# Mutating a minibinder against TyeA

The target was TyeA from Oceanospirillales.

Target sequence: MLEAEIKKGVLIEEVLRLLNQRWISASDVEGIPDKMGVQDDLSIKIFVLNQVLETFRKIPDQYFKEAEHRENILEASQEALDDLIEQEEEEEFEDEDDDDDFDMDFDI

Starting minibinder: SSEKEEIKRKIKRLLARFRRAESPSEGQRKELYRILKEAAPIMPEGKKLVVERAMIRVQSSDISPTQFLFIIEYLLSIL

Predicted complex (target, then binder):
């Protein structure tokens, strides 16, 4: 039932709203999972943004309203995703670094 | 399964006809609405909510070609 309480229908509304904007920021894209109510679950946020980004990639440039609009939304989406992935890696490192065999490699 | 494949075929036929349109026609919007309506009951609960919201949005005459295509591609990705 936890999934039933997630406002997954909001995904469509937010994406369609962003597709009508002339300029899109990474924080606009990060807002999608937040408005869906999954702001505290990095794994779900990353999953959602991956799905959204992959779907944007399938839309040819000629369907976008303005020159550079596709590039803008792809770059903003990728930046948002990268920010969340970096945050997840930092959290995993902090949670799992009490192990005495943890080496100097921070790219887990 | 066979229901998912039938829905995918309907989407691909719609997609083949939706080329360089500035805005989807009323017929195209109604066709996608029907496809979404068929898809909703075979979706897991969370994806069902997304599909149902898309049904509402696709009926709008001001839906842009980009928004229309996003719904099509998203549906294909979750089937």
């Amino acid at each position: 039932m936890l999934e039933a309480e997630i406002k997954k229908g909001v995904l469509i509304e937010e994406v369609l709203r962003l597709l009508n904007q002339r300029w899109i920021s990474a924080s606009d894209v990060e807002g999608i999972p937040d408005k869906m109510g999954v702001q505290d679950d990095l794994s779900i946020k990353i999953f959602v943004l991956n799905q959204v980004l992959e779907t944007f990639r399938k839309i040819p440039d000629q369907y976008f309203k303005e020159a550079e609009h596709r590039e803008n939304i792809l770059e903003a989406s990728q930046e948002a995703l990268d920010d969340l992935i970096e945050q997840e890696e930092e959290e995993e490192f902090e949670d799992e670094d009490d192990d005495d065999d943890f080496d100097m490699d921070f790219d887990i | 399964s066979s229901e998912k494949e039938e829905i995918k075929r309907k989407i691909k036929r719609l997609l083949a006809r939706f080329r360089r349109a500035e805005s989807p026609s009323e017929g195209q919007r109604k066709e996608l609405y029907r496809i979404l309506k068929e898809a909703a009951p075979i979706m897991p609960e969370g994806k069902k909510l997304v599909v149902e919201r898309a049904m509402i949005r696709v009926q709008s005459s001001d839906i842009s070609p980009t928004q229309f295509l996003f719904i099509i591609e998203y549906l294909l990705s979750i089937l």

All structures and binding effects described here were predicted by computation, and none was measured.

## Binder helices 2, 3 and 4

The first mutant carried F70Y. Binder Phe70, on helix 4, had packed against the target's Val15, Leu19, Thr55, Phe56 and Ile59. Incorporating F70Y was predicted to reduce affinity sharply, and the starting design remained the running best. No reliable bound arrangement emerged. Tyrosine adds only a hydroxyl, but this largely hydrophobic patch may have offered it neither room nor a hydrogen-bonding partner.

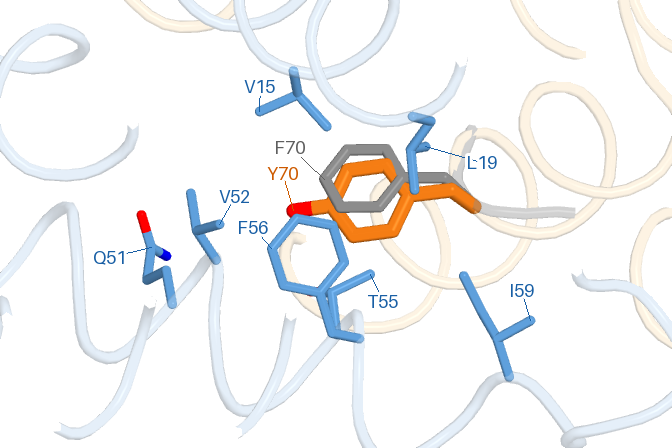
F70Y among target Val15, Leu19, Thr55, Phe56 and Ile59, with the old side chain in gray, the new one in orange and target residues in blue. Here and below, any dashes link polar atoms that lie close in one sampled model; the discussion ignores those that don't recur across predictions.

P41D changed a proline in binder helix 2 that made no lasting contact with the target. The mutation greatly weakened the modelled interaction and was dropped. Asp41 also stayed clear of the target, while binder Phe70 gained contacts with target Ile12 and Leu16, and binder Ile71 with Leu16. These contacts did not explain the loss, which may have arisen within the binder's own fold.

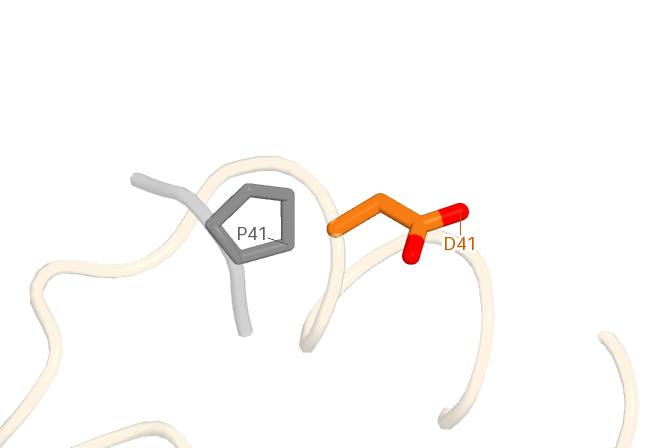
P41D, with no target residue near enough to be drawn.

E73R reversed the charge of binder Glu73, a helix 4 residue lying against target Lys58. The predicted change in binding was a large decrease, and Glu73 was retained. The mutant could not be placed on the target with confidence. Repulsion between the new arginine and the lysine was a plausible cause.

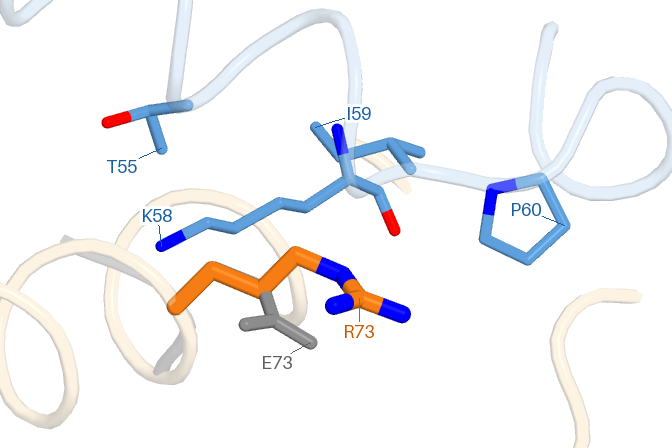
E73R near target Thr55, Lys58, Ile59 and Pro60.

A54I enlarged binder Ala54, on helix 3, which had rested on target Ile12. With A54I in place, predicted binding was far weaker than for the running best, so the alanine stayed. No dependable complex was obtained. Although isoleucine suits a hydrophobic neighbor chemically, its branched side chain may have been too bulky for this position.

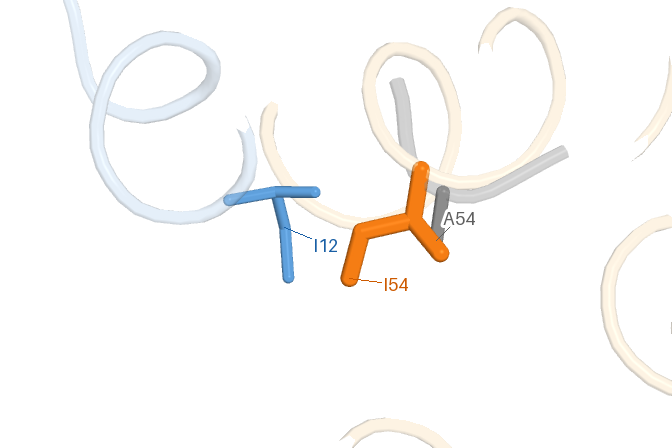
A54I beside target Ile12.

## Around target Tyr63

T66A trimmed binder Thr66, on helix 4, which had touched target Leu19, Ile59 and Phe64 and hydrogen-bonded to the backbone of Tyr63. Incorporating T66A raised the predicted affinity, and this mutant became the running best. Ala66 kept only the Phe64 contact. Binder Pro65 now packed against target Tyr63, while binder Phe18 lost its backbone hydrogen bond to that tyrosine. A smaller, helix-favoring residue may have let this end of helix 4 sit more comfortably, outweighing the lost contacts.

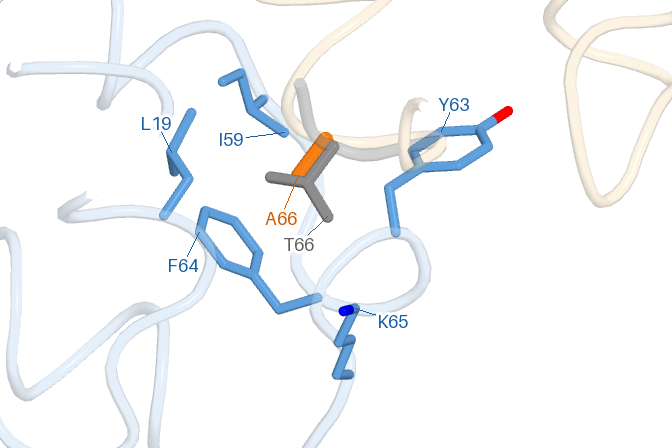
T66A with target Leu19, Ile59, Tyr63, Phe64 and Lys65.

L69R, made on the T66A background, replaced a helix 4 leucine that had nestled against target Ile59 and Tyr63. It severely weakened the computed interaction and was discarded. The prediction yielded no trustworthy binding mode. Arginine probably brought a charge onto a surface better served by a hydrocarbon, with the like-charged target Lys58 also nearby.

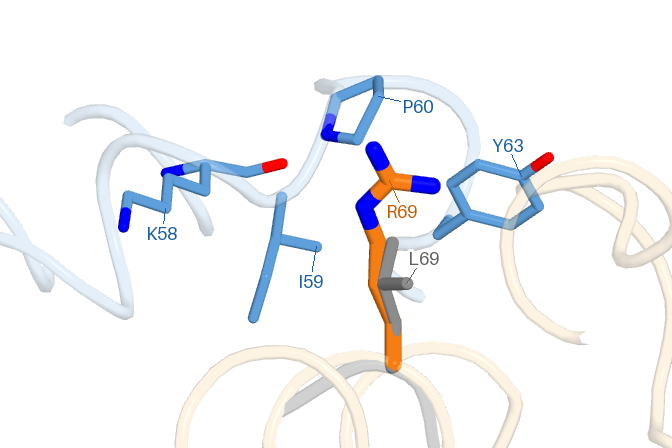
L69R near target Lys58, Ile59, Pro60 and Tyr63.

R19K altered binder Arg19, a loop residue that had made a backbone hydrogen bond to target Tyr63. The predicted change in binding was essentially nil, and the running best stood. Lys19 kept the bond, binder Phe18 regained its own, and binder Ala21 met target Gln62 and Tyr63. A contact made through the backbone presumably depended little on the side chain, and the added loop contacts brought no evident benefit.

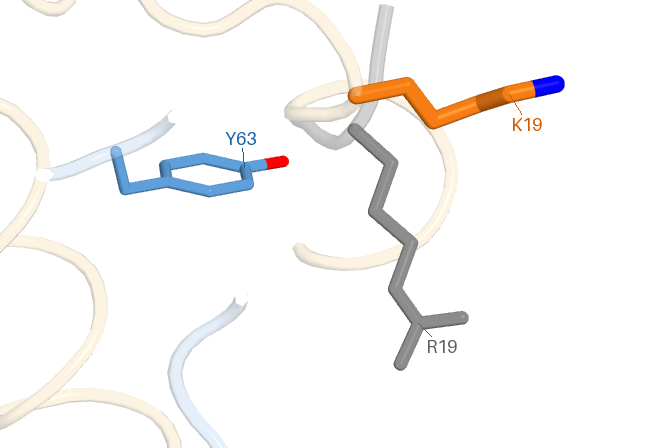
R19K beside target Tyr63.

## Helix 4 against target Thr55 and Lys58

F70L removed the ring of binder Phe70, which had covered target Val15, Leu19, Thr55, Phe56 and Ile59. With F70L in place, modelled binding was much weaker than for the running best, and the mutation was rejected. Leu70 touched target Val15, Leu16 and Thr55, and the binder shifted. Binder Ala66 picked up target Leu19 and Ile59, but on helix 3, Leu49, Arg53 and Arg57 lost their packing against target Glu5, Ile12 and Glu13, respectively. Leucine seemed unable to span the patch as the ring had.

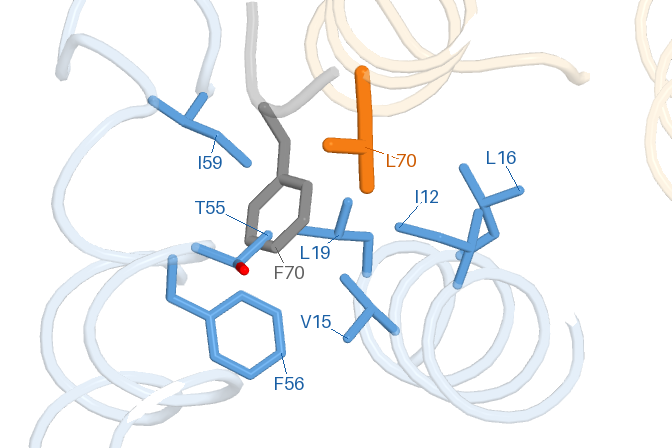
F70L among target Ile12, Val15, Leu16, Leu19, Thr55, Phe56 and Ile59.

E73G deleted the side chain of binder Glu73, the partner of target Lys58. Incorporating E73G was predicted to cut affinity steeply, so it was not carried forward. No convincing complex resulted. Glycine left nothing to pack against the lysine and, as a poor helix former, may also have loosened helix 4.

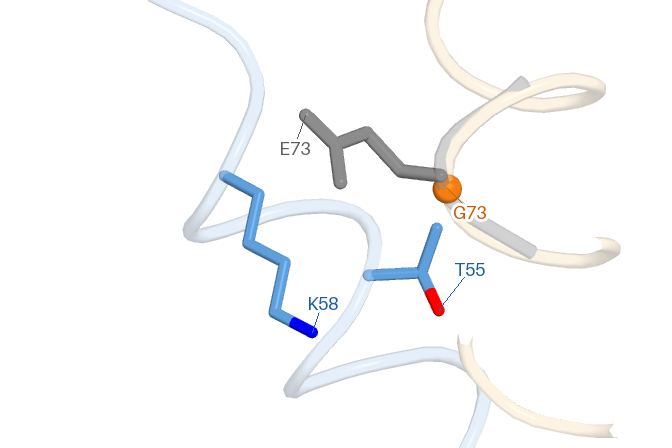
E73G near target Thr55 and Lys58.

F70M put a flexible, sulfur-containing chain in place of binder Phe70, on the patch running from target Val15 and Leu19 to Ile59. It weakened the predicted interaction drastically, and phenylalanine was kept. The mutant's position on the target was uncertain. Taken with the tyrosine and leucine mutants, this suggested that the site needed a flat, wholly nonpolar ring, and that hydrophobicity alone was insufficient.

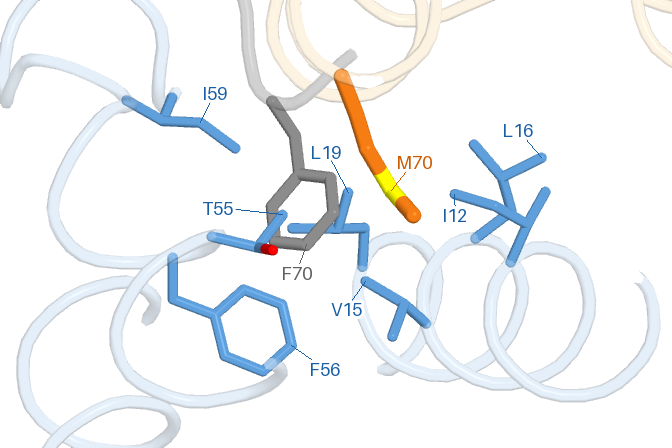
F70M among target Ile12, Val15, Leu16, Leu19, Thr55, Phe56 and Ile59.

E73W set a large aromatic residue where binder Glu73 had leaned on target Lys58. The computed change in binding was negligible, and the T66A design remained the running best. Trp73 still packed against the lysine, binder Phe18 recovered its backbone hydrogen bond to target Tyr63, and binder Ala21 reached target Gln62. A negative charge was therefore apparently dispensable. Glutamate and tryptophan can both lie favorably beside a lysine, whereas arginine would repel it and glycine offers no side chain.

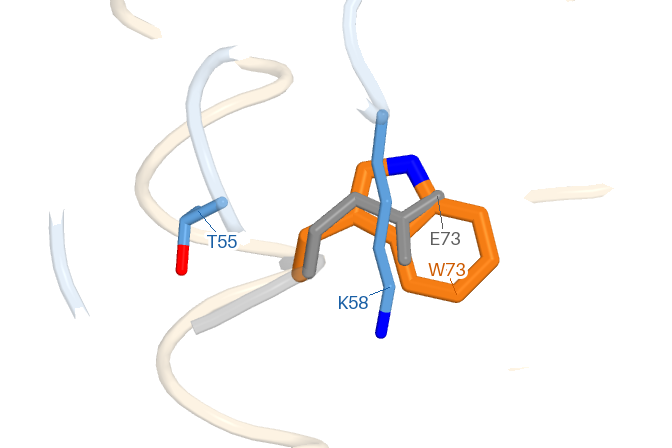
E73W with target Thr55 and Lys58.

## Helix 3 and the Tyr63 edge

R57T shortened binder Arg57, on helix 3, which had packed against target Glu13 and Leu16 and formed a salt bridge with Glu13. With R57T in place, predicted binding was stronger than for the running best, and the design carrying both T66A and R57T took over.

Thr57 only grazed those target residues. In the binder's loop, Phe18 regained its backbone hydrogen bond to target Tyr63, and Ala21 packed against target Gln62 and Tyr63. Binder Leu49, Arg53 and Phe70 lost contact with target Glu5, Ile12 and Leu19, respectively. The same loop contacts had appeared with R19K at no gain, so they could hardly explain the improvement alone. Possibly Arg57 was redundant, since binder Arg53 also paired with Glu13, and removing it let the binder settle differently.

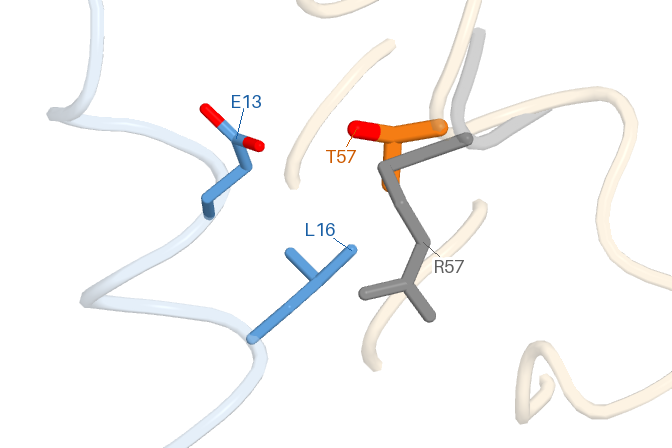
R57T near target Glu13 and Leu16.

R19E, made on this double mutant, reversed the charge of binder Arg19, whose backbone was hydrogen-bonded to target Tyr63. Incorporating R19E left the predicted affinity about where it was, and it was not adopted. Glu19 merely brushed Tyr63, without the bond. Binder Leu49 traded target Gly9 for Met1, and binder Arg53 gained target Val10. With lysine and glutamate both tolerated, neither the charge nor the hydrogen bond at this position seemed essential.

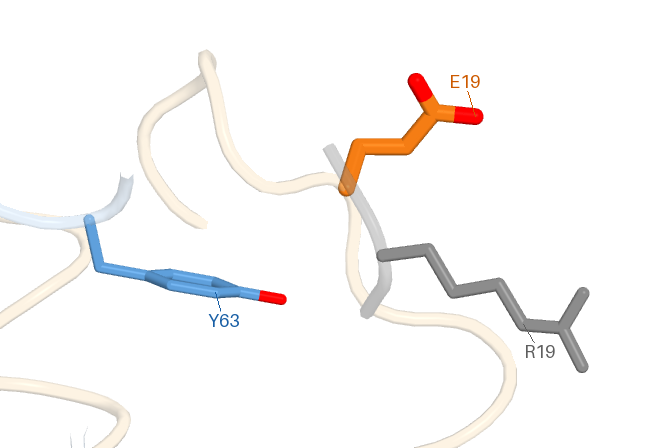
R19E beside target Tyr63.

R53K exchanged one basic residue for another on helix 3. Binder Arg53 had packed on target Gly9, hydrogen-bonded to its backbone and formed a salt bridge with target Glu13. The mutation weakened the modelled interaction, and arginine was retained. Lys53 kept the salt bridge and touched target Gly9, Ile12 and Glu13, but the backbone hydrogen bond was gone. Binder Leu49 and Val50 also left Gly9, and binder Gln67 lost its hydrogen bond to target Asn20. Arginine's forked guanidinium group could probably serve the backbone and the glutamate together in a way that lysine's amine could not.

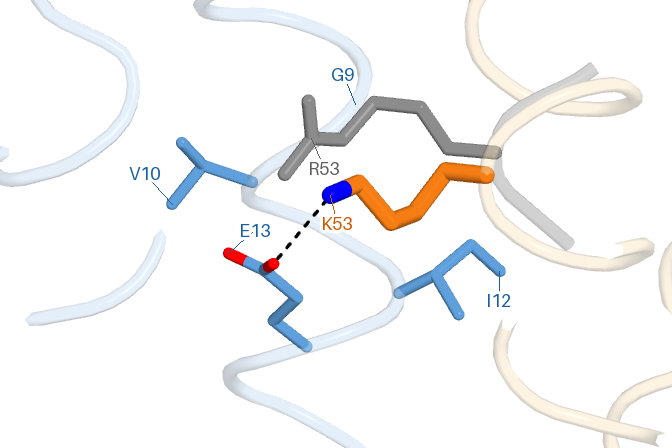
R53K with target Gly9, Val10, Ile12 and Glu13.

A54M lengthened binder Ala54, which by then made only glancing contact with target Ile12. The predicted change in binding was a steep decrease, and the running best was unchanged. Met54 hardly touched Ile12 either, yet the binder moved. Binder Leu49, Gln67 and Phe70 gained packing against target Leu2, Asn20 and Leu16, respectively, while the loop lost its Phe18 and Arg19 hydrogen bonds and its Ala21 contact with target Tyr63. As with isoleucine, extra bulk may have disturbed the seating of helix 3, though the contacts showed no direct clash.

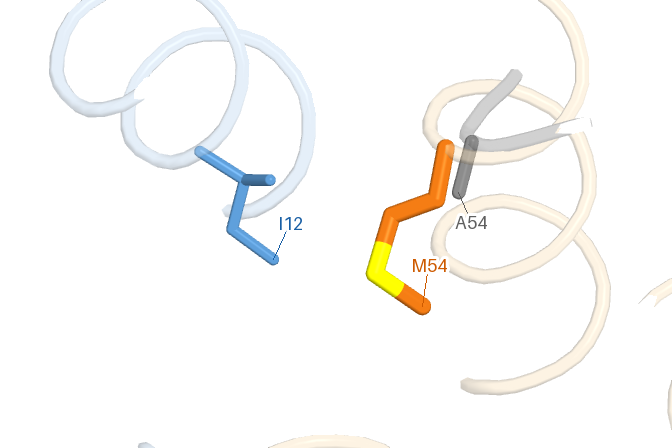
A54M near target Ile12.

P65N replaced binder Pro65, at the start of helix 4, which had packed against target Tyr63. With P65N in place, binding was predicted to be far weaker than for the running best, and the proline stayed. Asn65 still touched Tyr63, and binder Phe70 regained target Leu19. However, binder Ala21 parted from target Gln62 and Tyr63, and binder Leu49 from target Gly9. These modest changes did not fully account for the loss. Proline's rigid ring may have both shaped the helix start and offered the tyrosine a better nonpolar surface.

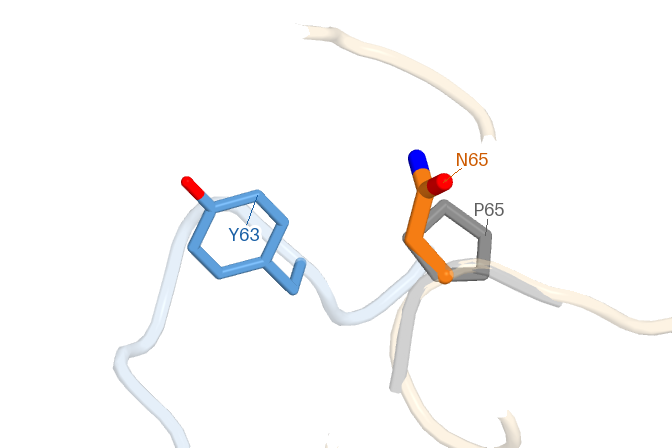
P65N beside target Tyr63.

## What TyeA wants from a binder

The best design overall carried T66A and R57T. It was predicted to bind better than the starting design, with a confidently modelled interface.

Final sequence: SSEKEEIKRKIKRLLARFRRAESPSEGQRKELYRILKEAAPIMPEGKKLVVERAMITVQSSDISPAQFLFIIEYLLSIL

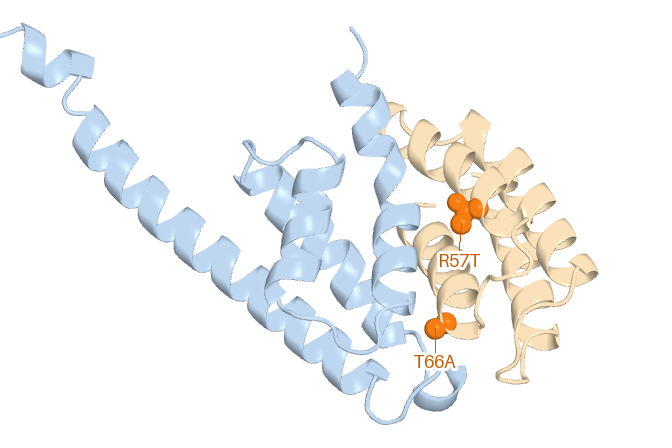
The final complex, with the target in pale blue, the binder in pale orange and the side chains that differ from the start as orange spheres.

The predictions favored a closely fitted hydrophobic core on binder helix 4. Position 70 called for phenylalanine, which finally lay against target Val15, Val52, Thr55, Phe56 and Ile59. Nonpolar Leu69 suited target Ile59 and Tyr63, and rigid Pro65 suited Tyr63. Alanine was preferred to threonine at 66, where it touched target Phe64 and formed a backbone-to-backbone hydrogen bond with Tyr63. Position 73 accepted glutamate or tryptophan against target Lys58. Binder Gln67, Ile71 and Tyr74 extended this face toward target Ile12, Leu16 and Asn20, but were never mutated.

On helix 3, the predictions favored arginine at 53 to engage both the backbone of target Gly9 and Glu13, a small alanine at 54, and threonine over arginine at 57. Binder Leu49 and Val50, also untested, packed around target Gly9. The binder's loop met target Gln62 and Tyr63 and tolerated either charge at position 19.

The predictions argued against tyrosine, leucine or methionine at 70, arginine at 69 or 73, glycine at 73, bulk at 54, lysine at 53, asparagine at 65, and aspartate for Pro41, even though that residue lay outside the interface. Fit appeared to matter more than added contacts, since both retained mutations shortened a side chain and gave up a polar interaction.